A histidine, set in a short loop just ahead of a proline, a valine and a tryptophan, marked the binding site on the target, a tetratricopeptide repeat protein from Comamonadaceae. A helical minibinder of 85 residues was varied against this site. All structures and effects on binding were computed rather than measured, and may be mistaken.

Target sequence: MDPRAQKEAQLTEALNAYAEGQFDEAIVKLTPLADAPELPLTLQIKARKFMAFSHCAAGRPRPCRQQFELALEQDPTFQLTEAEKGHPVWGREFINARNAARSKRNTRKTS

Starting design: SVRELVEEARKHIAEILKDGVELDELPYEILKEAEEIIGEAVERILREADEEAFRDPEFRRDLRGLINGLIMLKYAVRVKERAMR

Folding the sequences together gives this model.
Amino acid sequence: MDPRAQKEAQLTEALNAYAEGQFDEAIVKLTPLADAPELPLTLQIKARKFMAFSHCAAGRPRPCRQQFELALEQDPTFQLTEAEKGHPVWGREFINARNAARSKRNTRKTS
Amino acid sequence: SVRELVEEARKHIAEILKDGVELDELPYEILKEAEEIIGEAVERILREADEEAFRDPEFRRDLRGLINGLIMLKYAVRVKERAMR
Repeated sequence: MDPRAQKEAQLTEALNAYAEGQFDEAIVKLTPLADAPELPLTLQIKARKFMAFSHCAAGRPRPCRQQFELALEQDPTFQLTEAEKGHPVWGREFINARNAARSKRNTRKTS
Repeated sequence: SVRELVEEARKHIAEILKDGVELDELPYEILKEAEEIIGEAVERILREADEEAFRDPEFRRDLRGLINGLIMLKYAVRVKERAMR
């Protein structure tokens, strides 16, 4: 069995749990995928993004923001789609996460 | 019943999002139809649900998921419509 194909199938299962509104189940399934070396960075980031969405949709904005911060640490070019940016909860949490990442970078620069 | 409306709407959203599809990738016609169907269902659920339904944590969780899905549909539709001018 191809390990990458196995992880991709697990990602599909996790995203289907999210689609069904099973946010805590989605988070459990996504957690091992978000930094799985078998997956390309783009899919690792996708897993992380949907963990954030799941936390926000479950009413947990702090863990939501934390996942966005982790995604930006993994890939500083990470962005939400236009429709995702418009979401009133995780759109805001993404902006907050991006601001925190800039502040962290500025602090390192001045030290 | 209100519970049947919730279940039907949940199934509809799950089918649209199946296989990790992102809403921005879907055609406008699919998004617009989904927005109308789910929007109508949520309106009816909110109109018909009583205090006993809102006390049920499972109902509140399911409704939160539906409203989240509807919000995403509305913004995805808005993005497509802006591109169409």

At the start, the binder's first helix and the following loop lay against the target's N16, A19 and E20. Binder residues E22 and D24 reached the target's K49 and T81, and the fourth helix ran along target residues E82 to W90. Each variant was built on the best design so far and compared with it.

The first substitution, K18→T, replaced a binder loop lysine that only grazed the target's N16. The variant came out behind in the prediction. It could not be placed reliably on the target, so the contacts offered no explanation.

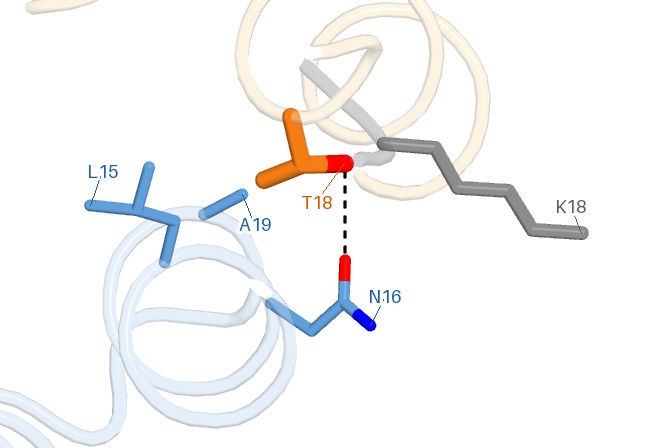
K18→T is shown near target L15, N16 and A19, with the old side chain gray, the new one orange and the target's residues blue. Throughout, dashed lines are the polar contacts of just the one model drawn; the text counts only contacts that most of the models share.

Y75→N changed a fourth-helix tyrosine that rested against the target's A83, G86 and P88 and hydrogen-bonded to the G86 backbone. This was a far better predicted binder and was carried forward. N75 hydrogen-bonded to the backbones of both A83 and G86, and the binder's M72 gained contact with A83. A short amide probably suited this exposed backbone better than a bulky ring and let the helix settle closer.

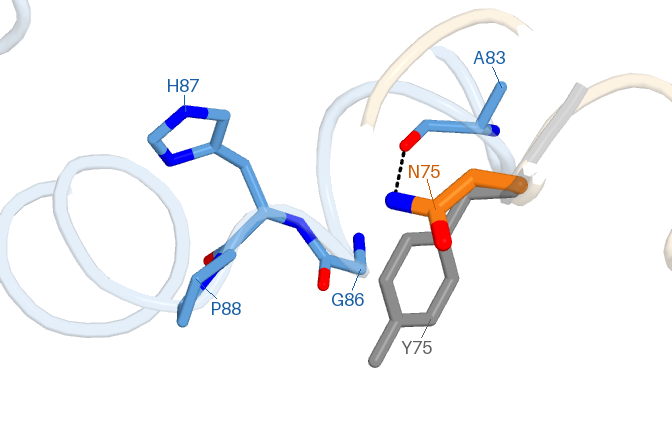
Y75→N is shown with target A83, G86, H87 and P88.

D24→E lengthened an acidic loop residue that touched and hydrogen-bonded to the target's T81. The variant came out ahead in the prediction and became the best design so far. E24 kept the T81 bond and reached the backbones of target E82 and A83, while the binder's E22 no longer sat near the like-charged target E84. The extra methylene may have brought the carboxylate within range of the backbone amides.

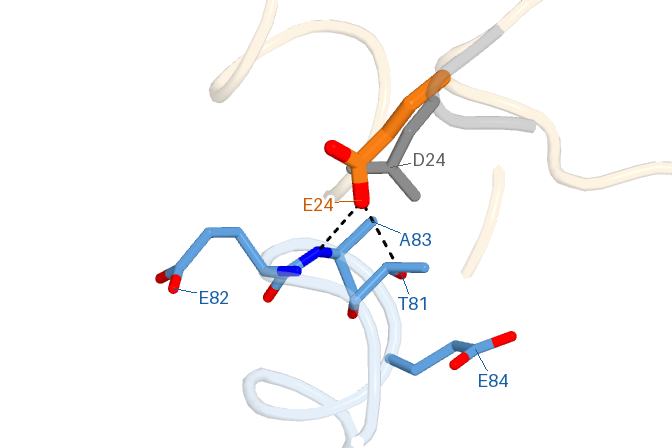
D24→E is shown with target T81, E82, A83 and E84.

G69→F put a large ring in the fourth helix, at a glycine with no lasting target contact. The result was a much poorer predicted binder, with no dependable placement on the target. The ring may have crowded the binder's own helices.

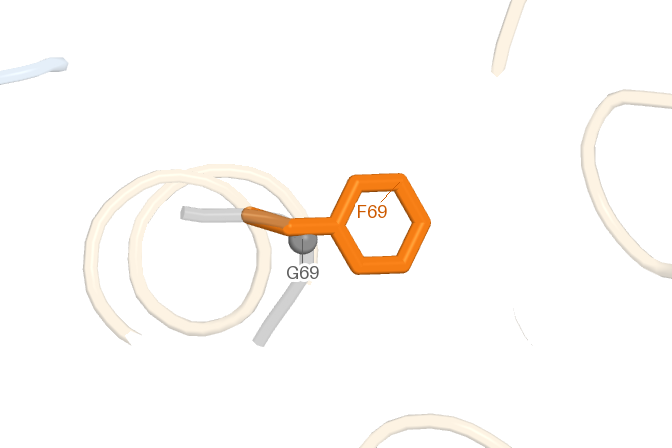
G69→F is shown with no target residue close enough to draw.

In the first helix, I13→R replaced an isoleucine that had no regular contact with the target. This variant fell behind in the prediction. R13 only brushed the target's A19, E20 and G21. The binder's E22 gained a salt bridge to target K46, but R64 lost its hold on target A58 and E24 its bond to target E82. The isoleucine may have been supporting the binder's core, a role poorly suited to a charge.

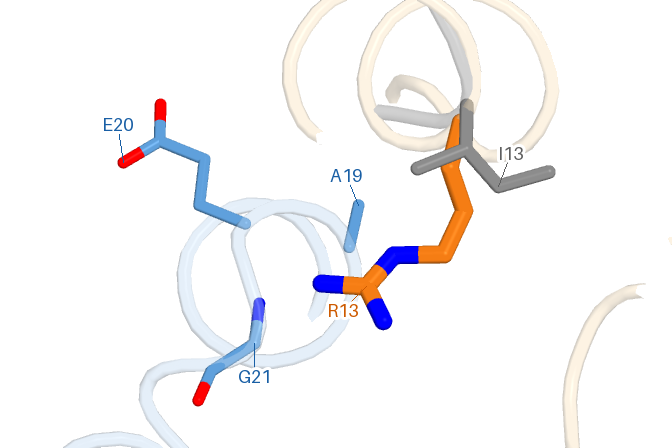
I13→R is shown with target A19, E20 and G21.

A14→R enlarged a first-helix alanine lying against the target's E20. It gave a poorer predicted binder. R14 did form a salt bridge with E20, but the binder's D19 lost its bond to target N16, and E24 lost its bonds to the target backbone. The long side chain apparently shifted the binder at a cost that the new charge pair did not repay.

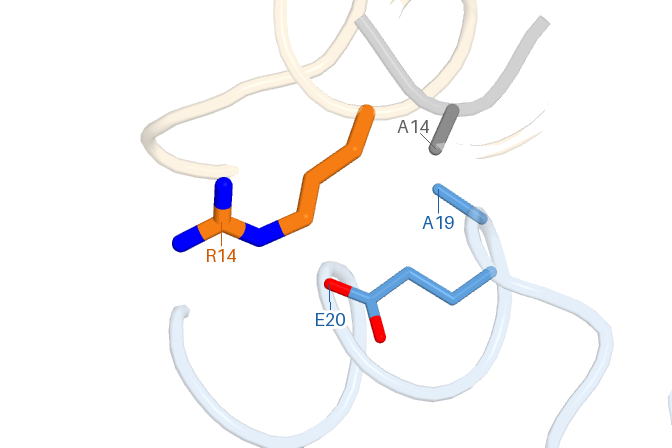
A14→R is shown with target A19 and E20.

L17→V shortened the first-helix leucine resting on the target's A19. The variant came out far behind in the prediction. V17 still touched A19, but the binder's E24 lost its backbone partners and E22 moved near target E84. Valine branches close to the main chain and is less favorable in helices, so it may have disturbed the helix end and the loop beyond.

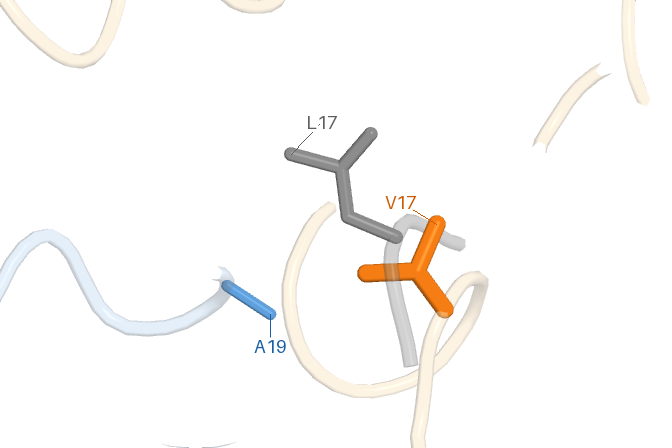
L17→V is shown with target A19.

N68→L replaced a fourth-helix asparagine that hydrogen-bonded to the target's H87 and leaned on W90. The variant was a better predicted binder and was kept, joining Y75→N + D24→E. L68 lay against target A57 and H87, and its own backbone hydrogen-bonded to H87. The binder's R10 moved its hydrogen bond from the backbone of target E20 to that of A19 and settled against E20 and G21, while E24 gave up its bonds to E82 and A83. A nonpolar side chain probably fitted this largely hydrophobic hollow better than an amide.

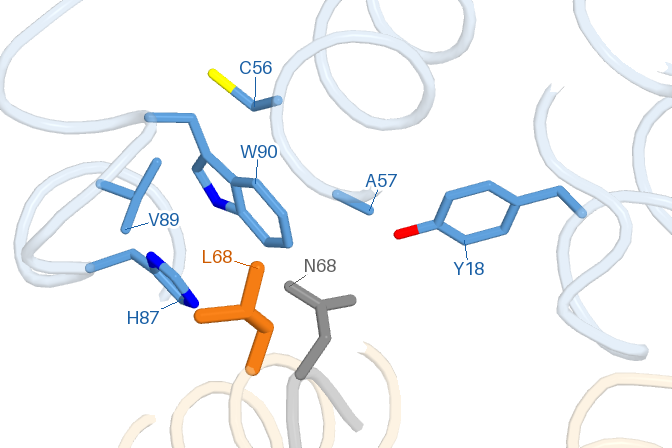
N68→L is shown with target Y18, C56, A57, H87, V89 and W90.

L17→F placed an aromatic ring where the binder's leucine met target A19. Predicted binding was much poorer. F17 still contacted A19, but the binder's R10 lost its bond to that residue and its contact with G21. The rigid ring may have been too bulky for the first helix to keep its position.

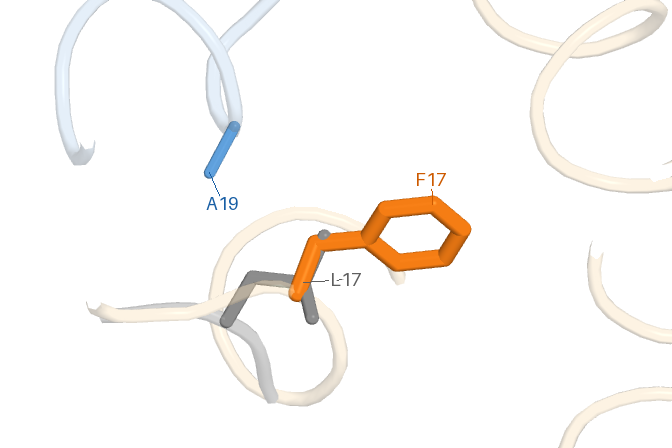
L17→F is shown with target A19.

E15→K reversed the charge of a first-helix residue that made no persistent target contact. The variant finished far behind in the prediction. K15 also stayed clear of the target, yet the binder's R10 switched its bond back from target A19 to E20. The effect was presumably indirect, and the contacts did not account for its size.

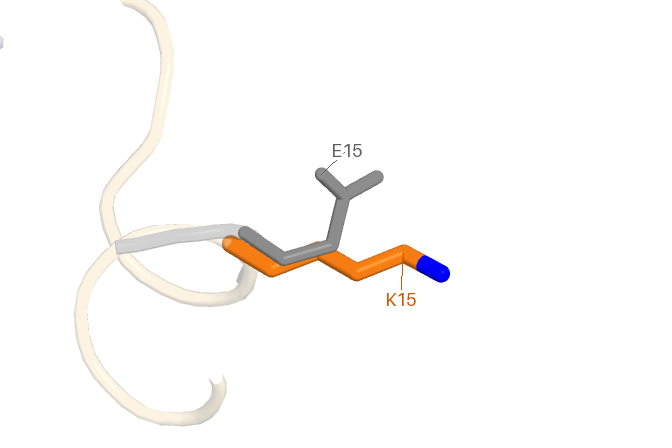
E15→K is shown with no target residue close enough to draw.

G69→F was then tried on the design carrying L68, where the glycine again had no lasting target contact. It was a far poorer predicted binder. This time the complex could be modelled: F69 did not engage the target, and the binder's R64 lost its bond to the backbone of target A57. Crowding within the binder remained a plausible cause.

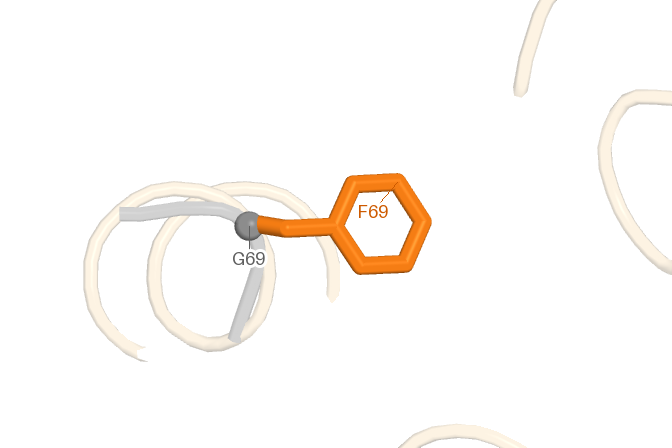
G69→F is shown in the design carrying L68, with no target residue close enough to draw.

R3→E reversed a charge near the binder's N-terminus, away from the interface. The prediction put this variant far behind. E3 made no regular target contact, but the binder's R10 lost its bond to target A19 and its close fit against E20 and G21, bonding to the E20 backbone instead. Why a distant change had this effect was unclear.

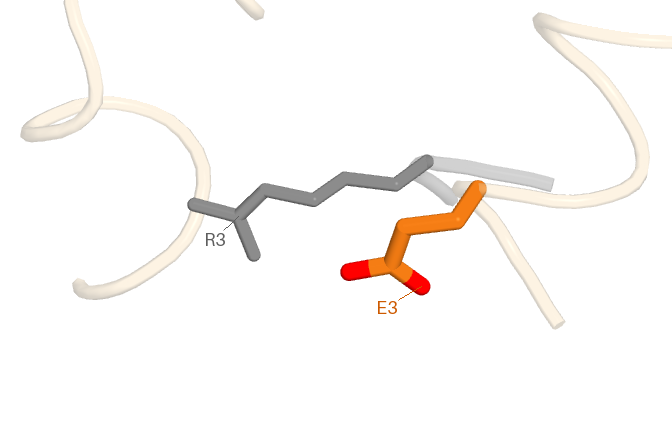
R3→E is shown with no target residue close enough to draw.

L17→M exchanged the leucine on target A19 for an unbranched hydrophobic residue. The variant came out about level in the prediction, and leucine was retained. M17 touched target Y18 as well as A19, and the binder's I13 and A14 also met A19, although D19 lost its bond to target N16. Methionine is flexible and close to leucine in size, which probably let it fill the same space.

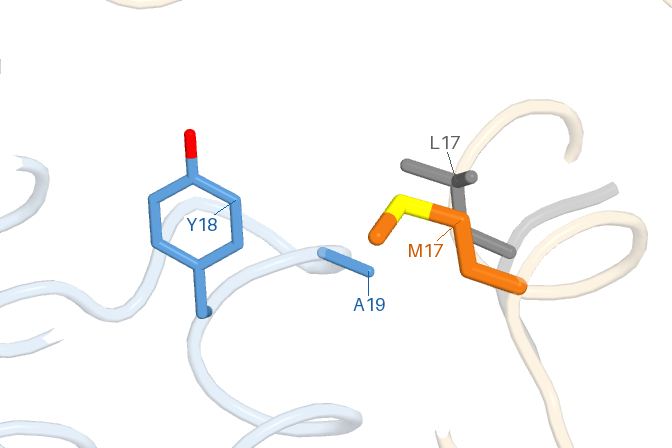
L17→M is shown with target Y18 and A19.

L46→K introduced a charge in the binder's second helix, at a leucine that did not engage the target. Predicted binding was essentially unchanged, and the substitution was not kept. The lysine also stayed out of the interface, at a position that seemed to tolerate either side chain.

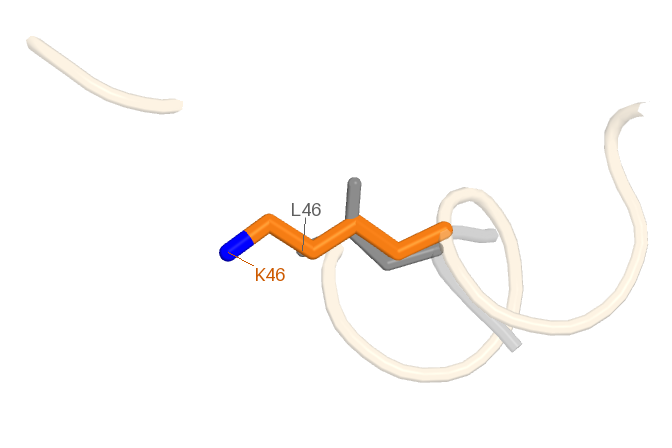
The binder's L46→K is shown with no target residue close enough to draw.

L68→H replaced the binder leucine lying against target A57 and H87. This produced a much poorer predicted binder. H68 hydrogen-bonded to target Y18 and H87 and touched A57 and W90, but the binder's R10 lost its arrangement against A19, E20 and G21. The new bonds probably did not make up for burying a polar ring and displacing R10.

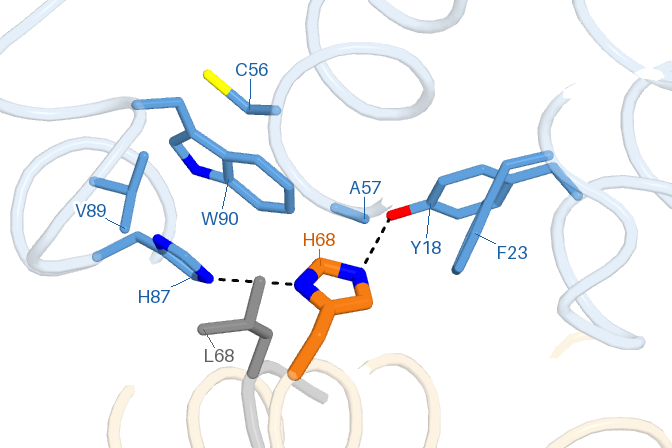
L68→H is shown with target Y18, F23, C56, A57, H87, V89 and W90.

R10→K kept the charge of the first-helix arginine that bonded to the backbone of target A19 and lay across E20 and G21. The variant came out far behind in the prediction. K10 made only glancing contact with A19 and E20. Charge alone was evidently insufficient, and arginine's reach and flat, hydrogen-bonding guanidinium group were the likely requirements.

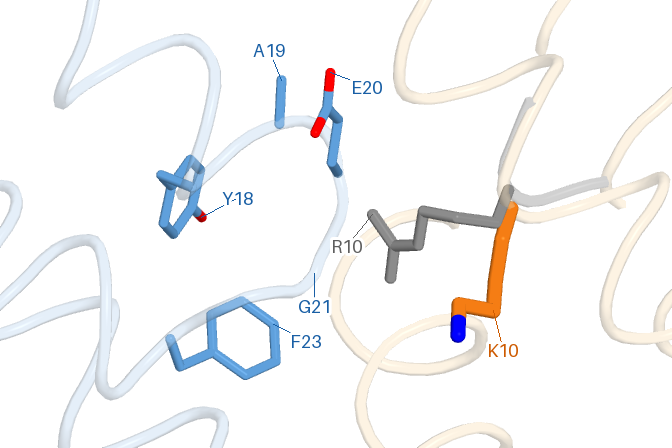
R10→K is shown with target Y18, A19, E20, G21 and F23.

R85→Q removed the positive side chain of the binder's C-terminal residue, which had no sustained target contact. The variant was neither ahead nor behind in the prediction and was not adopted. Q85 likewise stayed off the target, as expected of a free chain end.

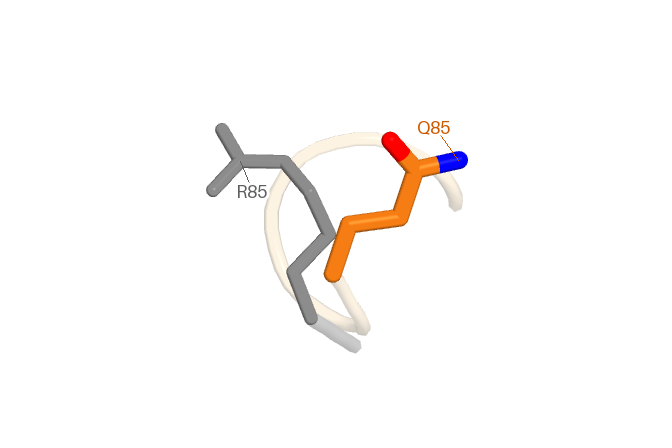
R85→Q is shown with no target residue close enough to draw.

L68→E put an acid in place of the leucine beside target A57 and H87. It was a far poorer predicted binder. E68 hydrogen-bonded to H87 and touched target F23 and A57, while the binder's R10 again lost its hold on A19, E20 and G21. Shielding a carboxylate from water is costly, and the result fitted a preference for nonpolar side chains here.

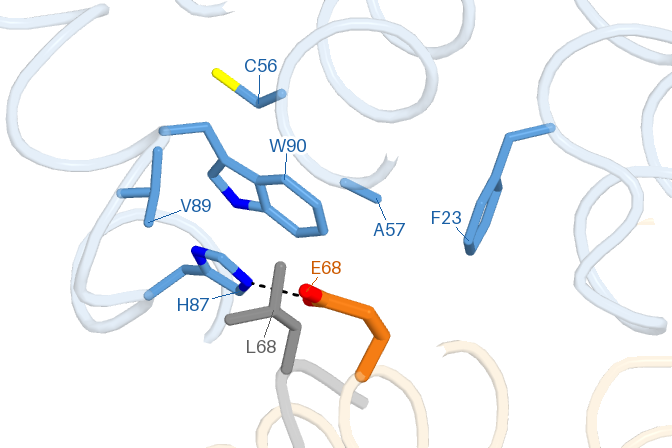
L68→E is shown with target F23, C56, A57, H87, V89 and W90.

L17→H set a polar ring at the position where leucine rested on target A19. The variant fell far behind in the prediction. H17 kept that contact, but the binder's R10 left target G21 and gained a bond to the E20 backbone. Since every residue tried here touched A19, the differences probably came from side-chain shape and its effect on the binder's seating.

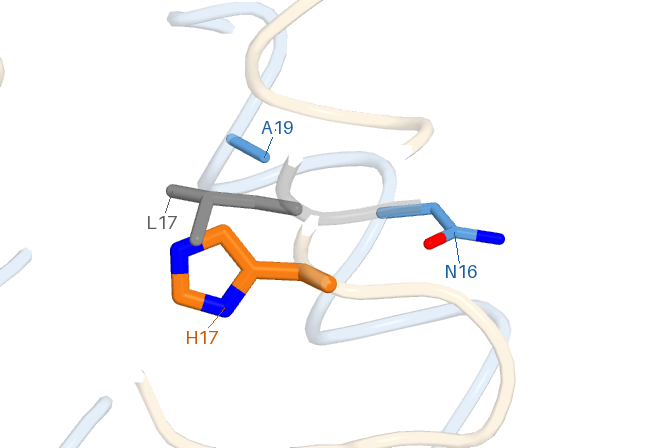
L17→H is shown with target N16 and A19.

The best design overall carried Y75→N + D24→E + N68→L. It was a far better predicted binder than the starting design, and its interface was modelled with confidence.

Final design: SVRELVEEARKHIAEILKDGVELEELPYEILKEAEEIIGEAVERILREADEEAFRDPEFRRDLRGLILGLIMLKNAVRVKERAMR

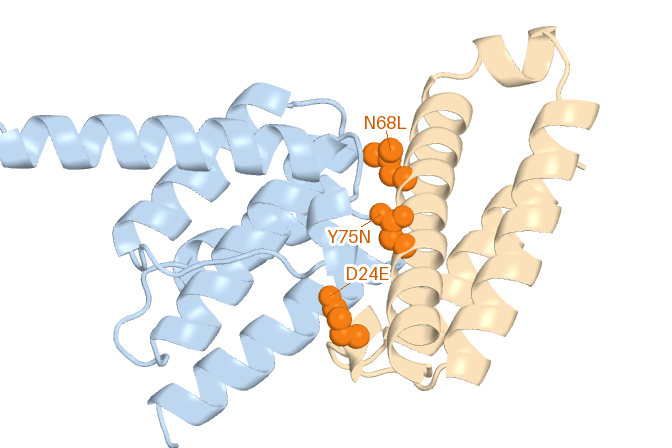
The whole final complex is shown with the target pale blue, the binder pale orange and the side chains that differ from the start as orange spheres.

For this target, the predictions favored a fourth helix with a small polar amide at binder position 75, bonding to the backbones of target A83 and G86, and leucine at 68, against A57 and H87. Asparagine, histidine and glutamate at 68 all fared worse despite forming hydrogen bonds. In the loop, glutamate was preferred to aspartate at 24, beside target T81. The first helix did best with arginine at 10, on target A19 to G21, and leucine or methionine at 17, on A19.

Other contacts were present but not tested by substitution. The binder's I71, M72 and V79 covered the target stretch from E82 to W90, E22 paired with target K46 and K49, R64 bonded to the backbones of target C56 and A57, and R82 paired with target E82.

The predictions argued against valine or a ring at binder position 17, arginine at 13 or 14, lysine at 10, threonine at 18 and phenylalanine at 69. Charge reversals at 3 and 15 were also costly, even though neither position touched the target. Overall, they favored side chains that fitted the target's exposed backbone and nonpolar hollow without unsettling the contacts already in place.